# Nanobody design against a Paenibacillus DNA-binding protein

Target, a DNA-binding protein from Paenibacillus: MLSRNELPNNLTAKNIHDFTNIKLRTVYDLMNKSPERGGIPDVFKIGKPLYAPRESFLRWWDEQQEVGRLHKTS

Starting nanobody (VHH), numbered sequentially: QVQLVESGGGLVQAGASLRLSCAASGSGASDLVGVIGWYRQAPGKQRELVAAIFTISDKTNYADSVKGRFTISRDRAKNMVYLQMNSLKPEDTAVYYCNFVASIRGVLYESWGQGTQVTVSS

All structures and outcomes here come from a prediction model rather than measurement, and real binding may differ.

## 1. N61F

N61F, in CDR2, lowers predicted affinity, so the starting design remains the reference. Asn61 only grazes the target's His71, Lys72 and Thr73, and with phenylalanine the model cannot place the nanobody confidently. A large nonpolar ring may fit poorly beside this polar stretch.

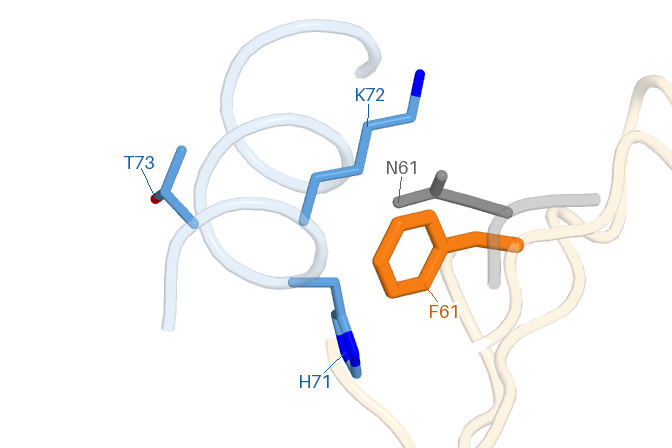
N61F beside the target's His71, Lys72 and Thr73, with the old side chain gray, the new one orange and target residues blue. Dashes in these pictures mark polar contacts in a single prediction; the text goes by what most predictions agree on, which may be fewer bonds.

## 2. S103L

With S103L in CDR3, predicted affinity rises, and this mutant becomes the reference. Ser103 rests against Glu63 on a target helix, while leucine also reaches Glu66. The nanobody's Arg105 gains a contact with the target's Pro35. A nonpolar side chain probably suits the carbon stems of these glutamates better than a hydroxyl does.

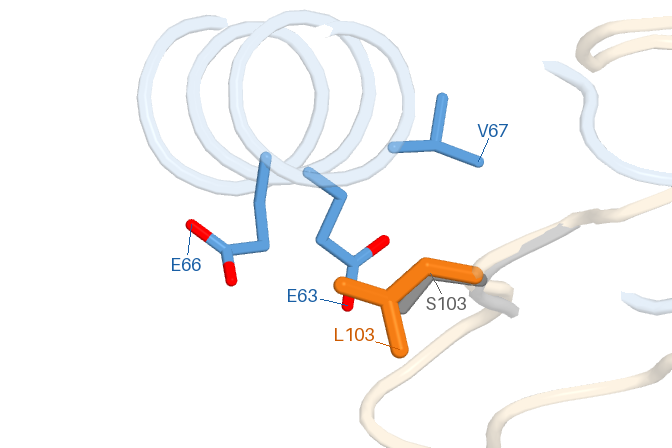
S103L with the target's Glu63, Glu66 and Val67.

## 3. L108R

The CDR3 substitution L108R leaves predicted affinity about the same and is not kept. Leucine and arginine alike only brush the target's Leu70, suggesting an undemanding edge position. A new salt bridge from the nanobody's Asp31 to the target's Arg37 brings no net benefit.

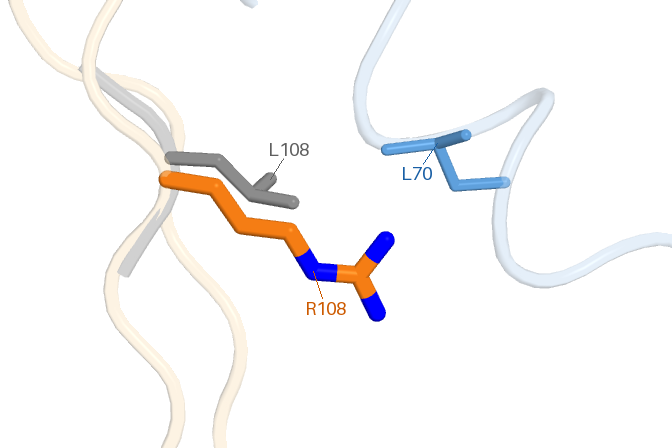
L108R next to the target's Leu70.

## 4. G106E

G106E, also in CDR3, makes the nanobody far less likely to bind, by the model, and is discarded. The backbone of Gly106 hydrogen-bonds to the target's Glu63, and the mutant has no reliable pose. Glutamate probably crowds this close approach while setting one negative charge against another.

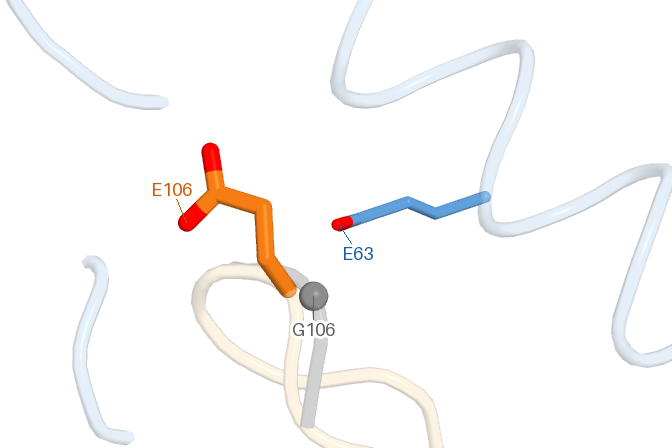
G106E overlaid on the reference pose, with the target's Glu63.

## 5. G28W, V33H, I56L

Predicted affinity falls when G28W and V33H in CDR1 are combined with I56L in CDR2, and the reference stands. Trp28, like glycine, hardly meets the target's Arg37. His33 keeps valine's contacts with the target's Leu30 and Lys33 and adds a hydrogen bond to that lysine, but loses Gly38. Leu56 touches the same target residues as isoleucine: Ile22, Leu30, Trp60 and Gln64. This mutant alone cannot show which substitution is responsible.

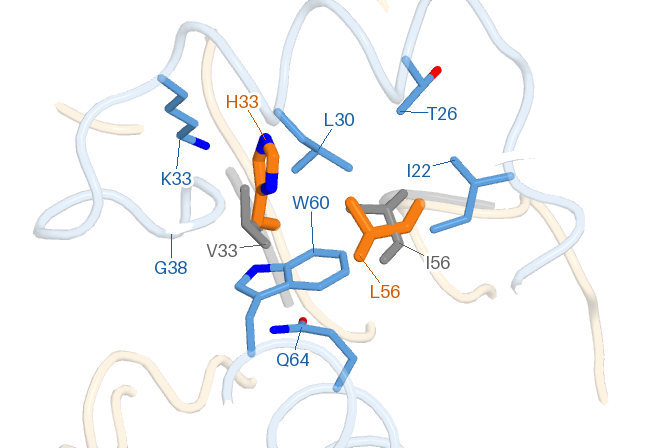
I56L and V33H among the target's Ile22, Leu30, Lys33, Gly38, Trp60 and Gln64.

## 6. D31K, V35L, I56L

Combining D31K and V35L in CDR1 with I56L cuts predicted affinity sharply, so none is kept. In the reference, Asp31 forms a salt bridge and a backbone hydrogen bond with the target's Lys33, and Val35 sits against the target's Val67 and His71. The mutant cannot be placed with confidence. Lysine facing lysine could be the cause, as could a poor fit of either leucine.

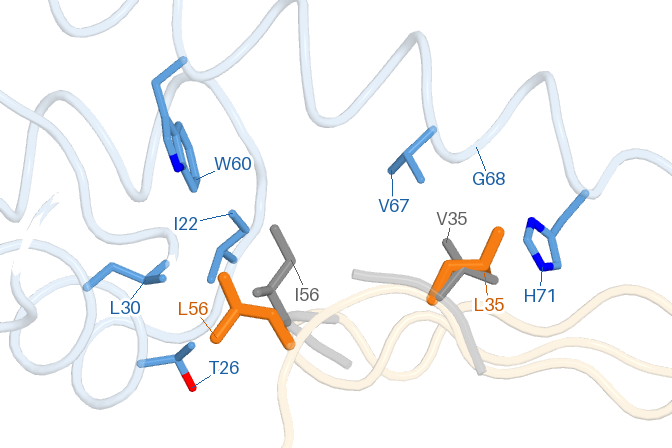
I56L and V35L overlaid on the reference pose, near the target's Ile22, Leu30, Trp60, Val67 and His71.

## 7. A102S

A102S in CDR3 has little effect on predicted affinity, and the reference stays. Both small side chains skim the target's Val67, so the hydroxyl seems to have little to gain or disturb. The nanobody's Ile104 picks up a contact with the target's Arg37.

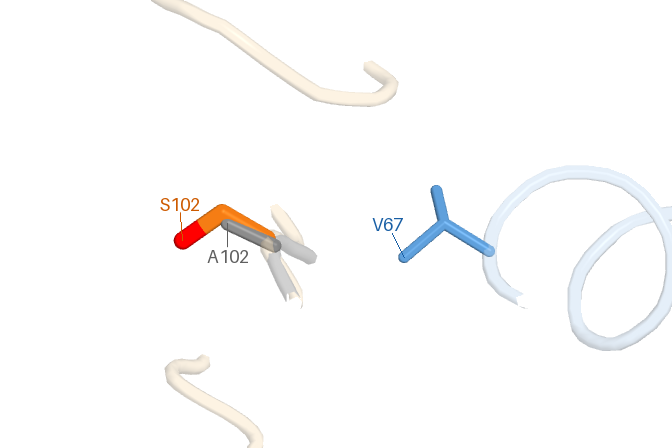
A102S beside the target's Val67.

## 8. S27P, V35A, R105H

With S27P and V35A in CDR1 and R105H in CDR3, the nanobody is about as likely to bind, by the model, and the set is not adopted. Proline gives up Ser27's hydrogen bond to the target's Arg37, and Ala35 keeps the target's His71 but loses Val67. His105 loses the contact with the target's Pro35 and the salt bridge to Glu36, while retaining the backbone hydrogen bond to Glu63. The lost contacts appear dispensable, unless the substitutions offset one another.

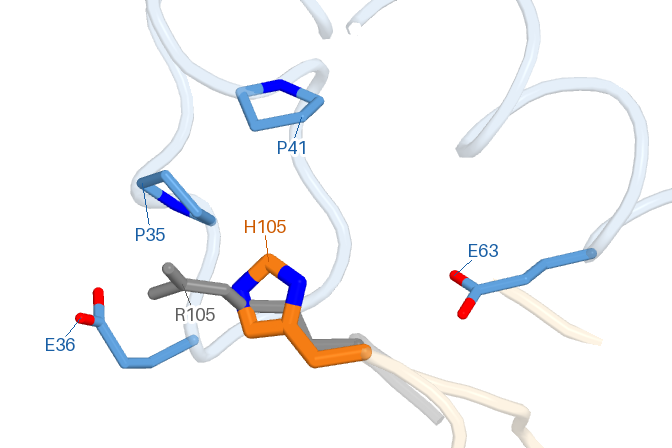
R105H with the target's Pro35, Glu36 and Glu63.

## 9. D31K, F54Y, R105N

D31K, F54Y in CDR2 and R105N together bring a large fall in predicted affinity and are dropped. No dependable pose emerges. Lys31 and Asn105 cannot make the original salt bridges to the target's Lys33 and Glu36, and Tyr54 adds a hydroxyl to a ring that lay against the target's Gly68. Both mutants with D31K fare badly, which suggests charge repulsion, though neither isolates it.

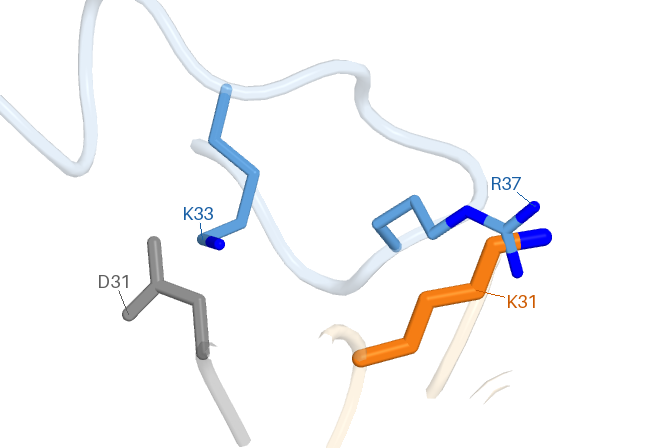
D31K overlaid on the reference pose, with the target's Lys33 and Arg37.

## 10. N99H, A102S, V107T

Three CDR3 substitutions, N99H, A102S and V107T, raise predicted affinity and give a new reference. Asn99's hydrogen bond to the target's His71 gives way to a glancing contact. Ser102 still skims the target's Val67, and position 107 has no consistent partner before or after. The contacts do not explain the gain, and no single substitution can be credited.

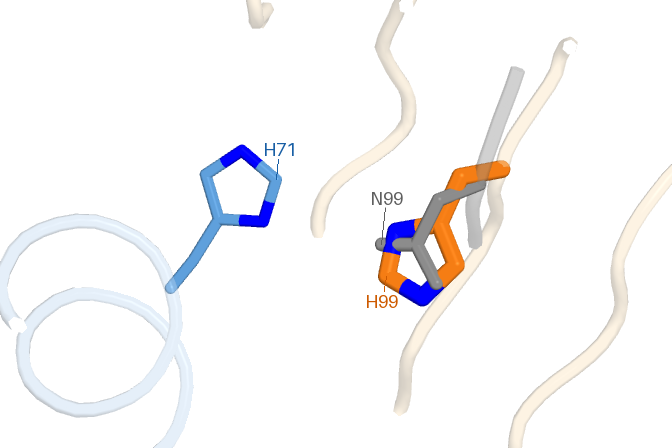
N99H beside the target's His71.

## 11. I56L

On its own, I56L sends predicted affinity steeply down, and isoleucine is retained. Leucine still meets the target's largely hydrophobic patch of Ile22, Leu30, Trp60 and Gln64, but the nanobody's Val33 loses its contact with Leu30. The two side chains are isomers, so shape is the likely issue: isoleucine branches at the beta carbon, leucine one carbon further out. This may also have contributed in mutants 5 and 6.

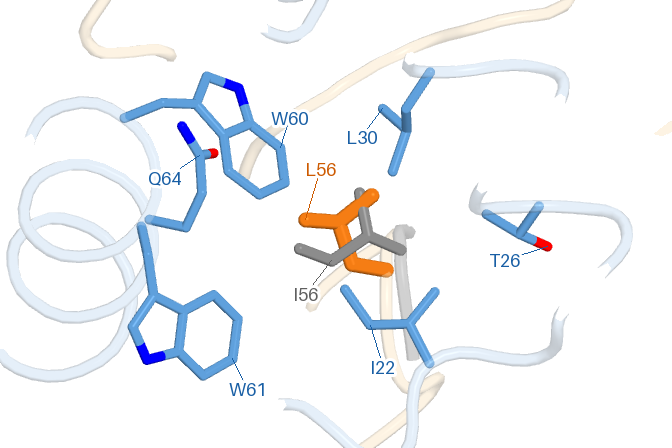
I56L among the target's Ile22, Leu30, Trp60 and Gln64.

## 12. S57L

By the model, S57L in CDR2 makes binding more likely, and the mutant takes over as the reference. Serine has no steady partner, whereas leucine settles against Ile22 in a target loop, probably extending the hydrophobic contact made by the nanobody's Ile56. The gain comes even though the nanobody's Lys59 now lies near the target's Lys72.

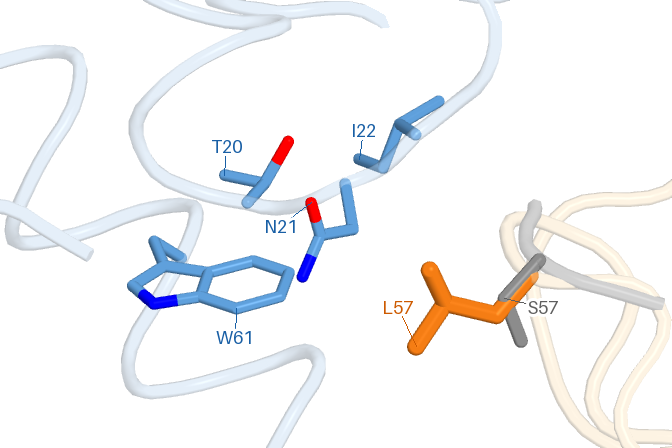
S57L with the target's Thr20, Asn21, Ile22 and Trp61.

## 13. L103A

Predicted affinity holds roughly steady with L103A, and leucine stays. Alanine keeps the contact with the target's Glu63 and loses Glu66, while the nanobody's Asp31 gains a salt bridge to the target's Arg37. Reaching Glu66 therefore seems inessential, and leucine's earlier advantage may owe more to nonpolar character than to length.

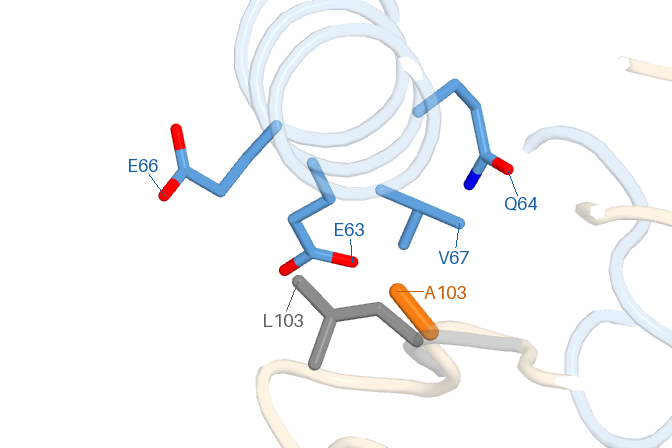
L103A with the target's Glu63, Gln64, Glu66 and Val67.

## 14. K59E

K59E in CDR2 makes no appreciable difference to predicted affinity and is not carried forward. It replaces a like-charge pairing with the target's Lys72 by a salt bridge. If the pair is exposed, as seems plausible, water would weaken both repulsion and attraction.

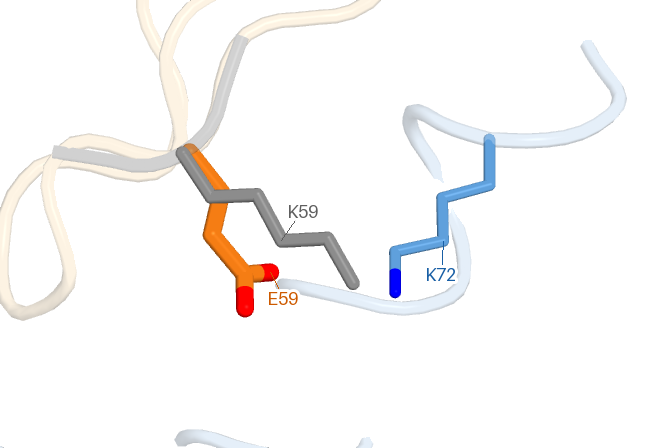
K59E facing the target's Lys72.

## 15. F54E, I56F, I104N

A mutant carrying F54E and I56F in CDR2 and I104N in CDR3 is much less likely to bind, by the model, and is set aside. Its pose is uncertain. In the reference, Phe54 covers the target's Gln64 and Gly68, Ile56 occupies the hydrophobic patch, and Ile104 lies along the target's loop from Glu36 to Gly38. Making positions 54 and 104 polar, or crowding the patch with a ring, could each contribute.

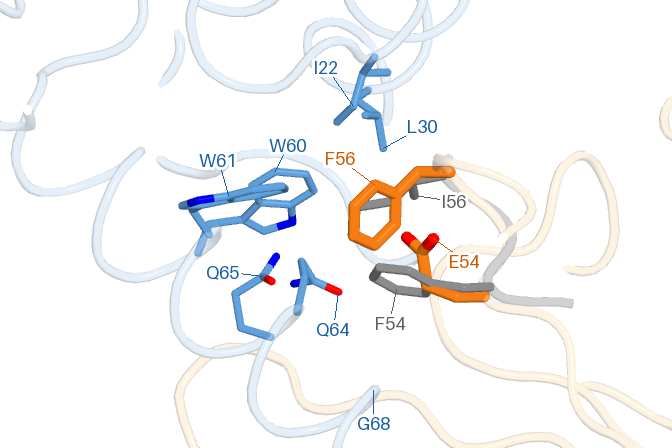
I56F and F54E overlaid on the reference pose, near the target's Ile22, Leu30, Trp60, Gln64 and Gly68.

## 16. V101W

Predicted affinity drops with V101W in CDR3, so valine remains. Val101 nestles against Val67 on the target helix, while tryptophan trades that contact for Leu70. The indole ring is probably too large for the space beside Val67.

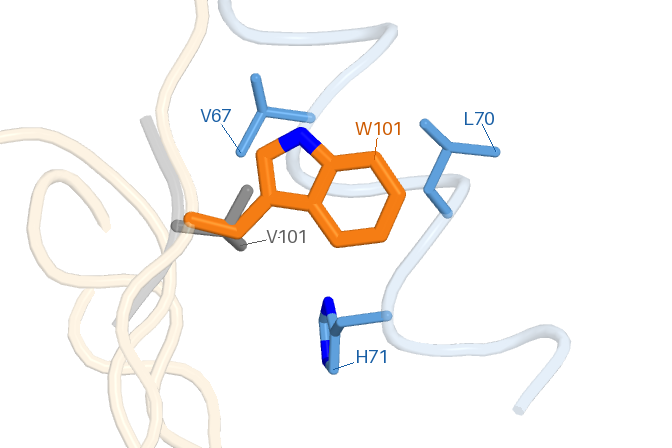
V101W with the target's Val67, Leu70 and His71.

## 17. I56V

I56V leaves predicted affinity essentially unchanged and is not adopted. Valine keeps the target's Ile22 and Trp60 but no longer reaches Leu30 or Gln64. It shares isoleucine's beta branch, supporting the idea that shape matters more here than the extent of contact.

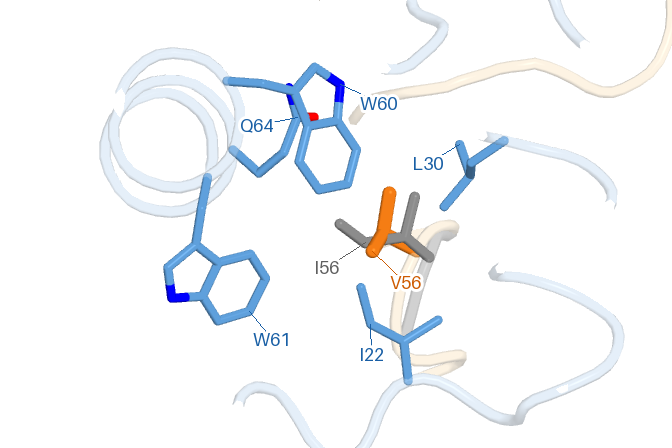
I56V among the target's Ile22, Leu30, Trp60 and Gln64.

## 18. L103F

With L103F, binding is about as likely as before, by the model, and the reference is unchanged. Phenylalanine lies against the target's Glu63 and Glu66, as leucine does. The site appears to accept nonpolar side chains of very different sizes.

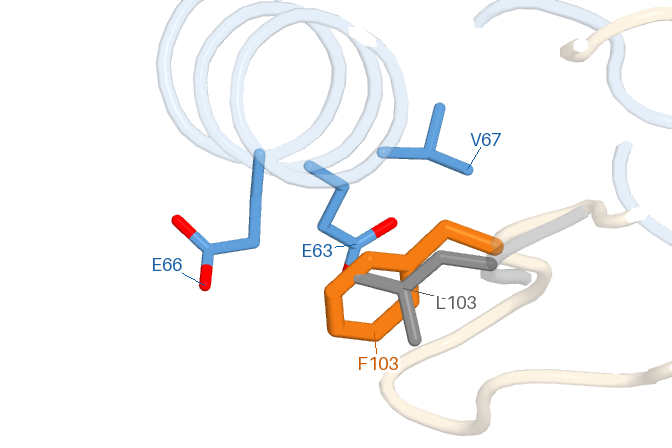
L103F with the target's Glu63, Glu66 and Val67.

## Final design

The best design is mutant 12, carrying N99H, A102S, S103L, V107T and S57L. Its predicted affinity is far above that of the start, and its interface is modelled with confidence.

Final sequence: QVQLVESGGGLVQAGASLRLSCAASGSGASDLVGVIGWYRQAPGKQRELVAAIFTILDKTNYADSVKGRFTISRDRAKNMVYLQMNSLKPEDTAVYYCHFVSLIRGTLYESWGQGTQVTVSS

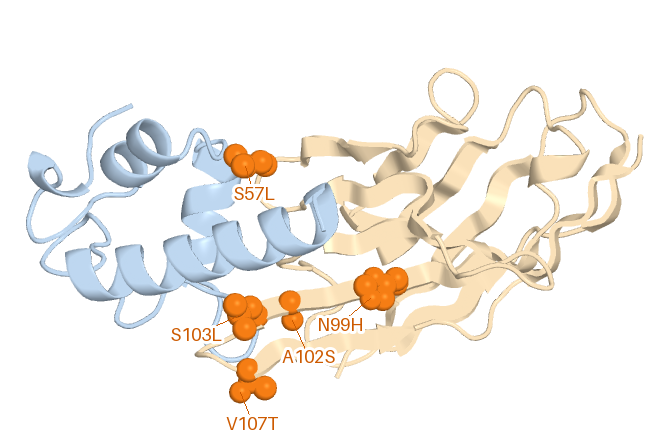
The whole final complex, with the target pale blue, the nanobody pale orange and side chains that differ from the start as orange spheres.

## What the target wants

The predictions favor hydrophobic cover of the target's patch around Ile22, Leu30 and Trp60, with beta-branched isoleucine or valine at nanobody position 56, leucine at 57 and Val33 alongside. Along the target helix from Glu63 to Gly68, they favor a compact valine at 101, a nonpolar residue at 103, and glycine at 106, whose backbone bonds to Glu63. The nanobody's Asp31, Phe54 and Ile104 also carry the modelled interface and seem worth keeping, though they were changed only in combinations.

The predictions argue against leucine at 56, phenylalanine at 61, tryptophan at 101, glutamate at 106 and, less certainly, lysine at 31. Extra salt bridges, such as one to the target's Lys72, add little predicted affinity.